A lysine on a surface loop, beside an acidic stretch and a patch of greasy side chains, marks the site on this archaeal target, a DUF5611 family protein from a Thermoplasmatota archaeon. The binder is a nanobody, numbered sequentially rather than by an antibody scheme. Every structure here, and every gain, loss or tie, is computed rather than measured.

Target sequence: MGKQRYDVKRGHFENIEGEKLKELMDETFHEVKEEEEKLIVDKDGAISHLEVWTEGRTGLWIDLEMNKDVGDDVAMETISKWNDFLEEATGFTAKERKKRAKKNAKEEG

Starting nanobody: QVQLQESGGGLVQAGGSLRLSCAVSGSLFSGNPLGWYRQAPGKQREFVASIESGGSAKYRDSVKGRFTISRDNAKNTVYLQMNSLKPEDTAVYYCNARDLIRGPDLYLKYYWGQGTQVTVSS

The predicted pose of the binder on its target:
Amino acid sequence: MGKQRYDVKRGHFENIEGEKLKELMDETFHEVKEEEEKLIVDKDGAISHLEVWTEGRTGLWIDLEMNKDVGDDVAMETISKWNDFLEEATGFTAKERKKRAKKNAKEEG
Amino acid sequence: QVQLQESGGGLVQAGGSLRLSCAVSGSLFSGNPLGWYRQAPGKQREFVASIESGGSAKYRDSVKGRFTISRDNAKNTVYLQMNSLKPEDTAVYYCNARDLIRGPDLYLKYYWGQGTQVTVSS
Repeated sequence: MGKQRYDVKRGHFENIEGEKLKELMDETFHEVKEEEEKLIVDKDGAISHLEVWTEGRTGLWIDLEMNKDVGDDVAMETISKWNDFLEEATGFTAKERKKRAKKNAKEEG
Repeated sequence: QVQLQESGGGLVQAGGSLRLSCAVSGSLFSGNPLGWYRQAPGKQREFVASIESGGSAKYRDSVKGRFTISRDNAKNTVYLQMNSLKPEDTAVYYCNARDLIRGPDLYLKYYWGQGTQVTVSS
């Protein structure tokens, strides 16, 4: 699945700075580990591996692998937790993240 | 392009059996849970059975013990063996595959066949 970079909303980094990102991940996922500069989840629902780290104050990098072969209830719970995590971590709603991803793809393409 | 195609429906007397088949495109078959839903006239489409690629299956309570879902990975085909059929089983049966998609966010995508009619007479 690979790495994706998400923009962090201007002024939002203070909400994930220091230990706050790990606290947010602990509220969202279980057995969050910290290795060097990365936060790691080895398995949670449909997530088979997740690595999260920041890039300066404006970027959030996510390296995600999924197991699609789960029941619908597990998949939908994973989707809900994921979308909530991204909104809290980036400060952008799902709609805003989709719009920004489209804009960023054009600029890099 | 048809990605799922059902077959094997028909008219059968109560107590009889039918085996439904669904041919699934390889890219959609591999790694995704597959399933069967049904829709009777004037009713909402309802879950019947699903099967994960590892063989784990789930069933609607009203069909447990009568219906068996299976998959043949060599033929990219999912089956529904329906035994002890009842008039209440009369419906259009739809094969489905459910994918989990990552874009900027995660979402489910359901792919559906065209359906095959099963009619159980009393």

That lysine is the target's K68, followed by D69, V70 and D72. The nanobody's CDR2 meets D69, while its long CDR3 runs from this loop across the target's M66, I79 and W82 to R97 and K98. Each design is compared with the parent sequence, the best so far. Changes always refer to the nanobody.

The first design makes three CDR3 changes: D99S, R102P and L106F. D99 forms a salt bridge with target K68, R102 lies along target M1, Q4 and L64, and L106 rests on target M66, I79 and W82. Predicted affinity falls. F106 reaches more of the greasy patch, but S99 loses the bridge and P102 keeps only M1, losses that may outweigh the wider contact.

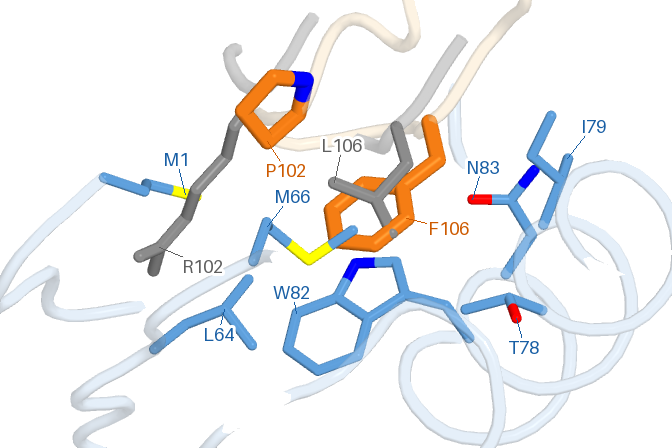
L106F and R102P near target M1, M66, I79 and W82, with old side chains gray, new ones orange and target residues blue. Dashes in these pictures mark polar contacts in a single prediction; the text counts only contacts that most of the models share.

Next come E52L in CDR2, where the glutamate presses against the like charge of target D69, and L100Y in CDR3, where the leucine touches target M66, K68 and I79. Predicted affinity rises, and this becomes the parent sequence. L52 still touches D69, presumably without the repulsion. Y100 adds target M1, N67 and A75 and hydrogen-bonds to the N67 backbone. Either change could be responsible.

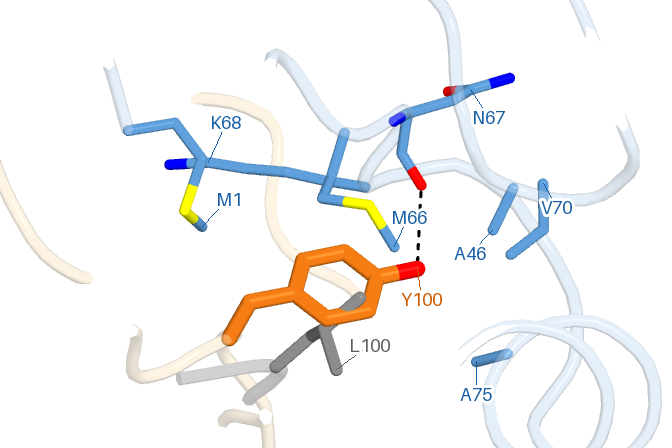
L100Y with target M66, N67, K68 and A75.

G31Y alters a CDR1 glycine that grazes target K68 and D69, and Y110E replaces a CDR3 tyrosine hydrogen-bonded to target D72. The pair is predicted to be very harmful. Y31 gains nothing, E110 loses the bond, and the nanobody's R98 and Y100 let go of the target loop's backbone. A carboxylate near D72 is probably repelled.

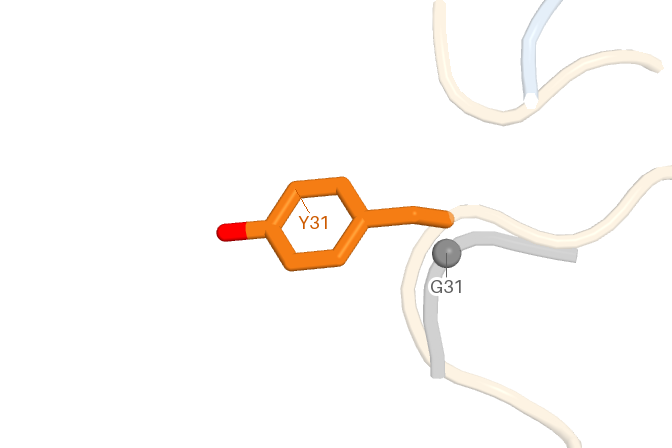
G31Y, with no target residue close enough to be drawn.

Another design combines Y110E with R102P and Y107W. Y110 holds target D72, R102 now hydrogen-bonds to target G2, Q4, Y6 and I62, and Y107 just skims target I79. Predicted affinity falls steeply. Proline has none of those bonds, W107 stays peripheral, and E110 again lacks a partner. Both designs containing E110 lose R98's backbone bonds, suggesting that it unsettles its neighborhood.

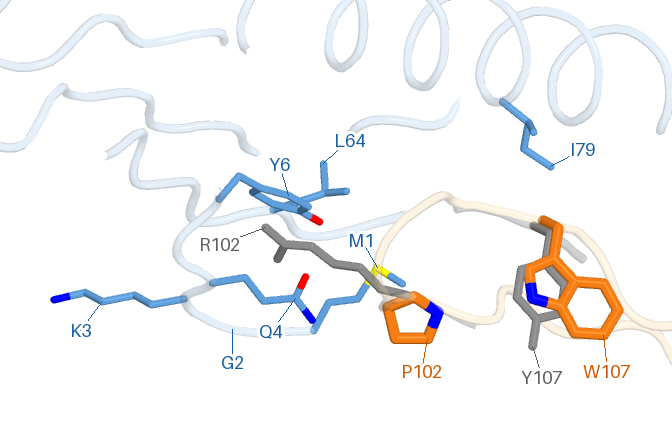
R102P and Y107W with target M1, Q4, Y6 and I79.

S53K, P104N and D105S follow. S53 hydrogen-bonds to target D69, P104 sits against target R97 and K98, and D105 touches target N83 and A94 and forms a salt bridge with R97. Together they are predicted to be harmless, without a gain, so the parent sequence stays. K53 and N104 preserve the backbone bonds, and S105 hydrogen-bonds to R97, which may explain the tolerance.

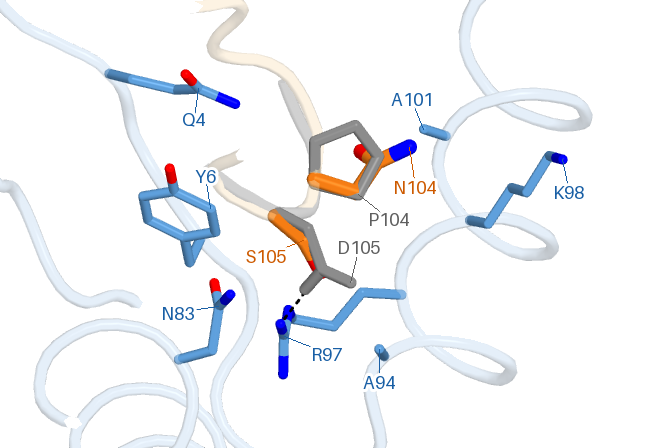
P104N and D105S with target N83, A94, R97 and K98.

G31N and P33Q change CDR1, where G31 brushes the target loop and P33 leans on its K68, while R102V replaces the arginine with its several hydrogen bonds. The combination is predicted to be helpful and is carried forward. N31 and Q33 pair backbone to backbone with target D69 and K68 respectively, and Q33 also bonds to D72. Proline has no backbone NH to donate, so replacing it plausibly allows this pairing. V102 keeps contact with target M1 and L64.

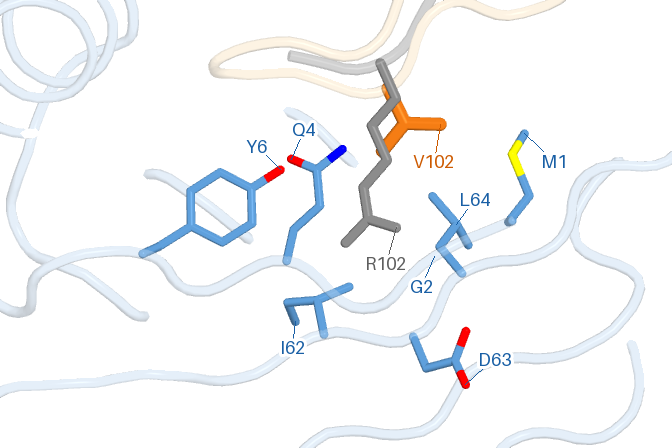
R102V with target M1, Q4, Y6 and L64.

With Q33P and L108T, the changes fall on that glutamine, bonded to target K68 and D72, and on a CDR3 leucine lying against target I79. Predicted affinity falls. P33 touches K68 without either bond, and the smaller, polar T108 hardly reaches I79. Both losses could contribute.

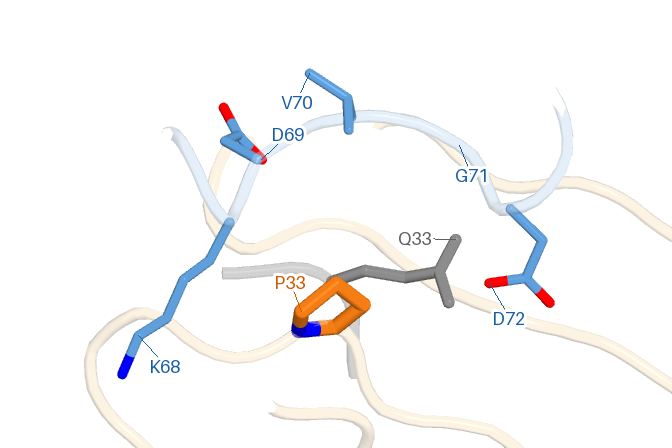
Q33P beside target K68, D69 and D72.

S56K and K58H change CDR2 residues with no lasting hold on the target, and Y107G removes the ring at the edge of target I79. This set is predicted to be harmful. The new residues are just as detached, and the nanobody's V102 slips from target Q4 and L64, but the contacts offer no clear explanation.

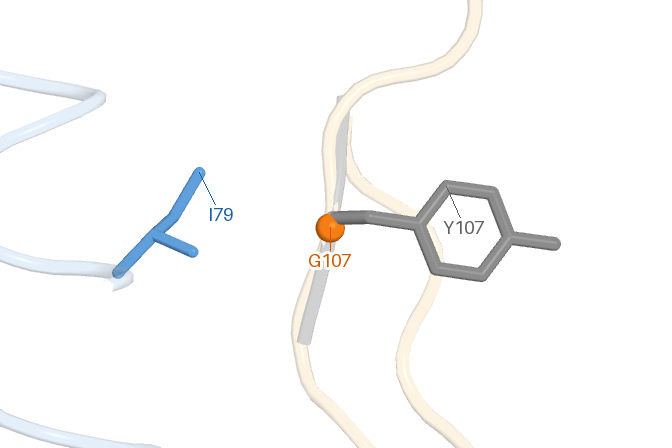
Y107G beside target I79.

The design with S27G, D99F and G103S alters two residues touching target K68, S27 through its backbone, and a glycine whose backbone bonds to target Y6. There is a large fall in predicted affinity. Neither G27 nor F99 holds the target, and S103 engages Q4 instead of Y6. Weaker support around K68 is one possible cause, and reduced CDR3 flexibility another.

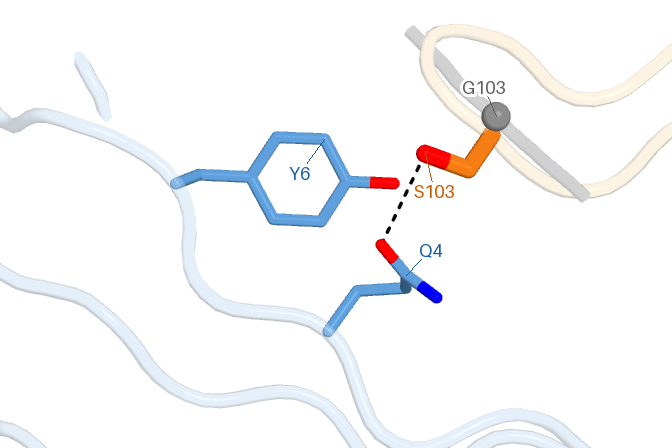
G103S with target Q4 and Y6.

Y107G returns alongside G54N and R98M. Y107 and G54 only graze target I79 and D69, whereas R98 bonds to the backbone of target K68 and V70 and forms a salt bridge with D72. Predicted affinity rises, and all three enter the parent sequence. N54 and G107 contribute little contact, but M98 nestles against target K68, D72 and A75. Q33 picks up the V70 backbone, and the nanobody's K58 and D99 form salt bridges with target D73 and K68. Methionine may supply packing while glutamine takes over some of arginine's polar role, though no change is tested alone.

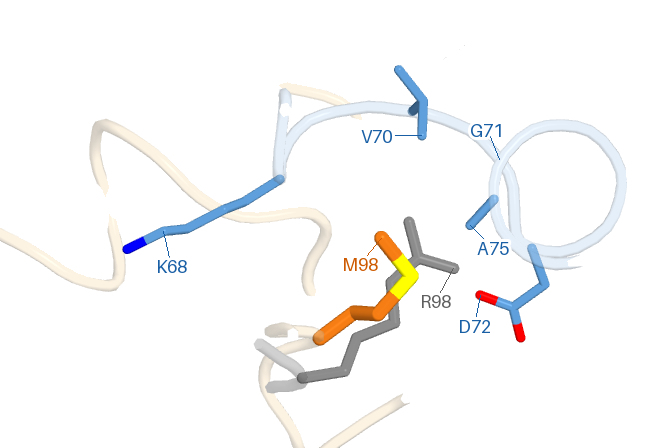
R98M with target K68, V70, D72 and A75.

Q33P, M98R and Y100L restore three starting residues, replacing side chains that all meet target K68 and between them reach V70, D72, A75 and I79. The trio is predicted to be strongly harmful. R98 recovers its polar contacts, but P33 makes no hydrogen bonds and L100 touches only K68 and I79. Arginine apparently cannot make up the difference.

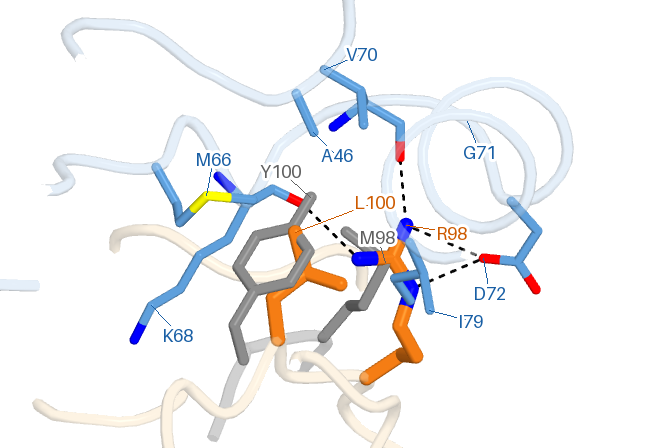
Y100L and M98R with target M66, K68, D72 and I79.

In the design carrying K58E, D105E and Y110L, the old residues pair with target D73, touch target N83 and hydrogen-bond to target D72, respectively. Predicted affinity falls. E105 finds a salt bridge with target K98, but E58 and L110 lose their partners. The acidic D72 and D73 likely prefer hydrogen-bond donors and positive charge.

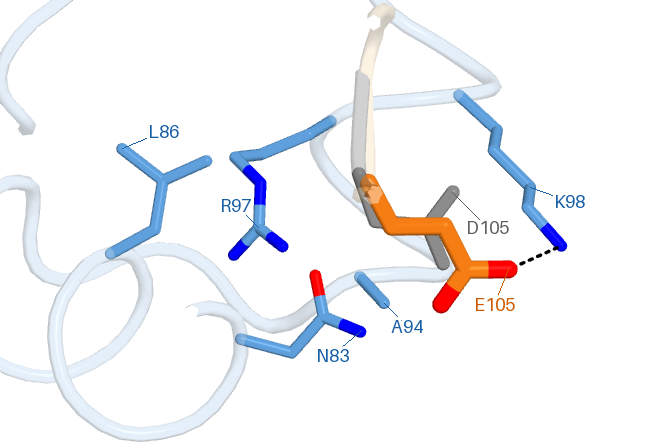
D105E with target N83, A94, R97 and K98.

N31G and Q33P restore the original CDR1. N31 by now only brushes the target loop, while Q33 bonds to its K68, V70 and D72. Predicted affinity falls sharply. Both replacements make just glancing contact, and the nanobody's M98 comes away from K68 and D72. This suggests that CDR1 helps seat CDR3.

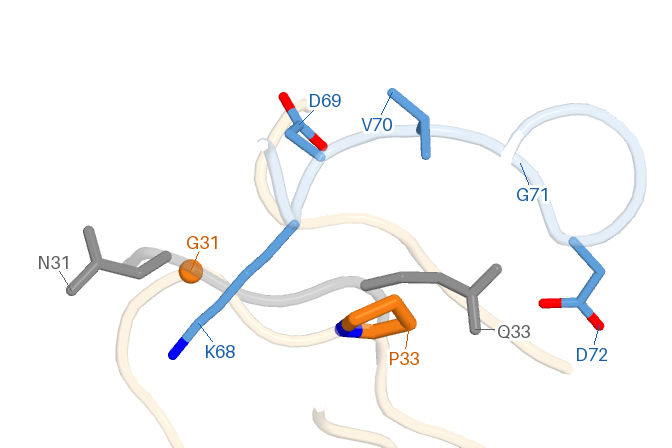
Q33P and N31G with target K68, D69, V70 and D72.

Q33H changes the same glutamine, P104Q the proline against target R97 and K98, and L106V the leucine among target L64, M66, I79 and W82. These are predicted to be very harmful together. H33 keeps the K68 and D72 bonds but misses V70, and Q104 widens its contacts. V106 loses L64 and M66, probably because it is too short to span the patch.

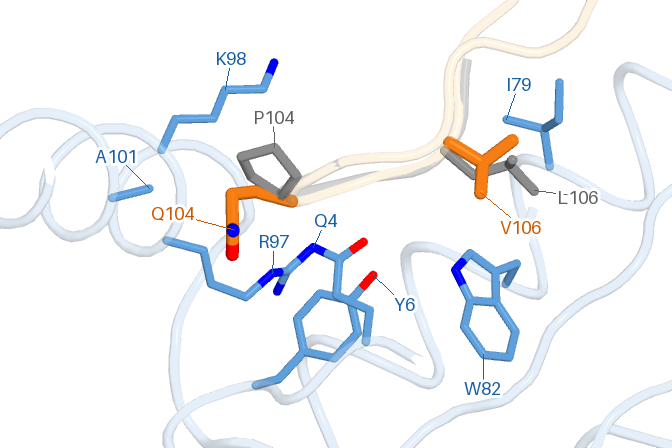
P104Q and L106V with target I79, W82, R97 and K98.

Q33P, M98R and D99G all act around target K68, which Q33 hydrogen-bonds, M98 lies against and D99 pairs with by charge. Predicted affinity falls a long way. R98 regains its bonds, but P33 merely touches K68 and G99 loses contact. Even with Y100 retained, the loop seems poorly held.

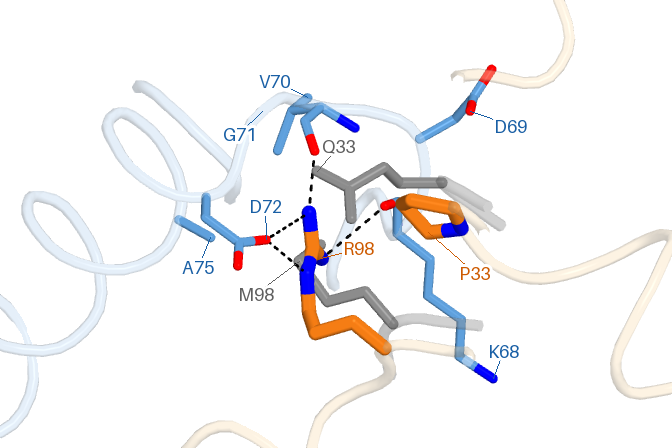
M98R and Q33P with target K68, V70, D72 and A75.

Q33P and Y100L leave methionine at position 98 while replacing the two residues bonded to the backbone of target N67, K68 and V70. The predicted harm is large. P33 scarcely meets the loop, and L100 gains a backbone bond to K68 but loses M66, N67 and A75. M98 also leaves K68, so its fit may depend on these neighbors.

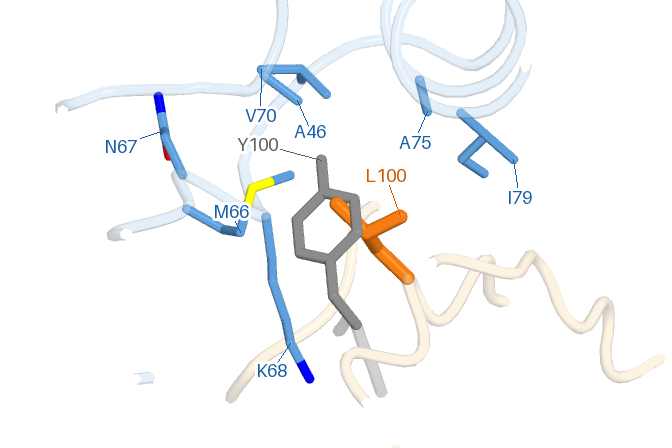
Y100L with target M66, N67, K68 and A75.

Y100L, P104G and G107S change the tyrosine spanning target M66 to I79, the proline beside target R97 and K98, and the glycine near I79. Predicted affinity falls heavily. L100 misses N67 and A75, G104 trades its contacts for a backbone bond to target Y6, and S107 remains marginal. Q33, though unchanged, loses its bonds to the loop's backbone, hinting that the tyrosine supports them.

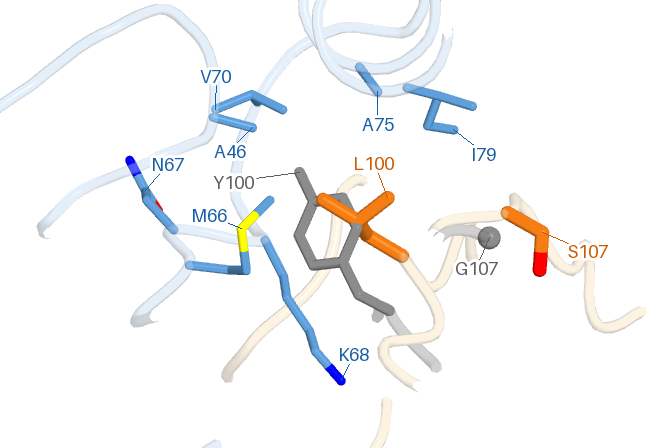
Y100L and G107S with target M66, K68, A75 and I79.

M98T, V102L and L106I alter CDR3 residues resting, in turn, on target K68, D72 and A75, on M1 and Q4, and on the greasy patch. The set is predicted to be highly harmful. T98 hardly reaches the loop, L102 keeps only M1, and I106 retains all of leucine's partners. Threonine's short reach is a plausible cause, although the other changes may share in it.

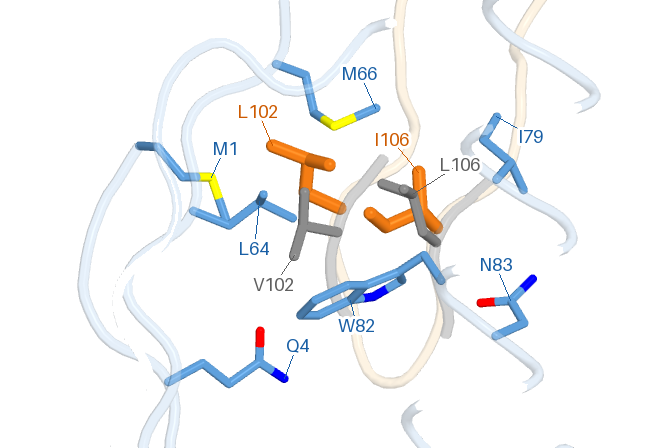
L106I and V102L with target M1, M66, I79 and W82.

The best design overall carries G31N, P33Q, E52L, G54N, R98M, L100Y, R102V and Y107G. Its predicted affinity is far above that of the starting nanobody, and its interface is modelled with confidence.

Final nanobody: QVQLQESGGGLVQAGGSLRLSCAVSGSLFSNNQLGWYRQAPGKQREFVASILSNGSAKYRDSVKGRFTISRDNAKNTVYLQMNSLKPEDTAVYYCNAMDYIVGPDLGLKYYWGQGTQVTVSS

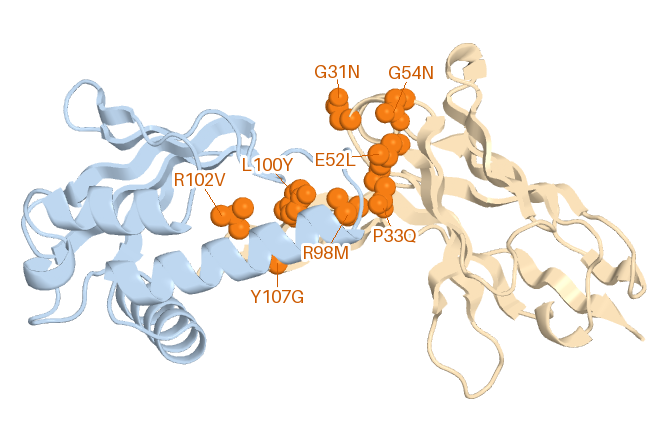
The whole final complex, with the target pale blue, the nanobody pale orange and side chains that differ from the start as orange spheres.

Because changes always come in groups, the preferences at single positions are inferences. The predictions favor a binder that surrounds the target's K68 loop: glutamine at 33 to bond with its backbone and with D72, methionine at 98 and tyrosine at 100 for broad packing, and aspartate at 99 for the lysine's charge. Facing the target's acidic D69, D72 and D73, they favor neutral leucine at 52, tyrosine at 110 as a hydrogen-bond donor and lysine at 58. Leucines at 106 and 108 cover the greasy patch around target I79, with valine at 102 and glycine at 103 near the target's N-terminus. Positions 53, 104 and 105 tolerate at least one set of polar replacements.

The predictions argue against proline at 33 or 102, glutamate at 58 or 110, and shorter side chains at 98, 99 and 100. No design that replaces L106 improves, even when it touches more of the target, so extra contact alone is a poor guide.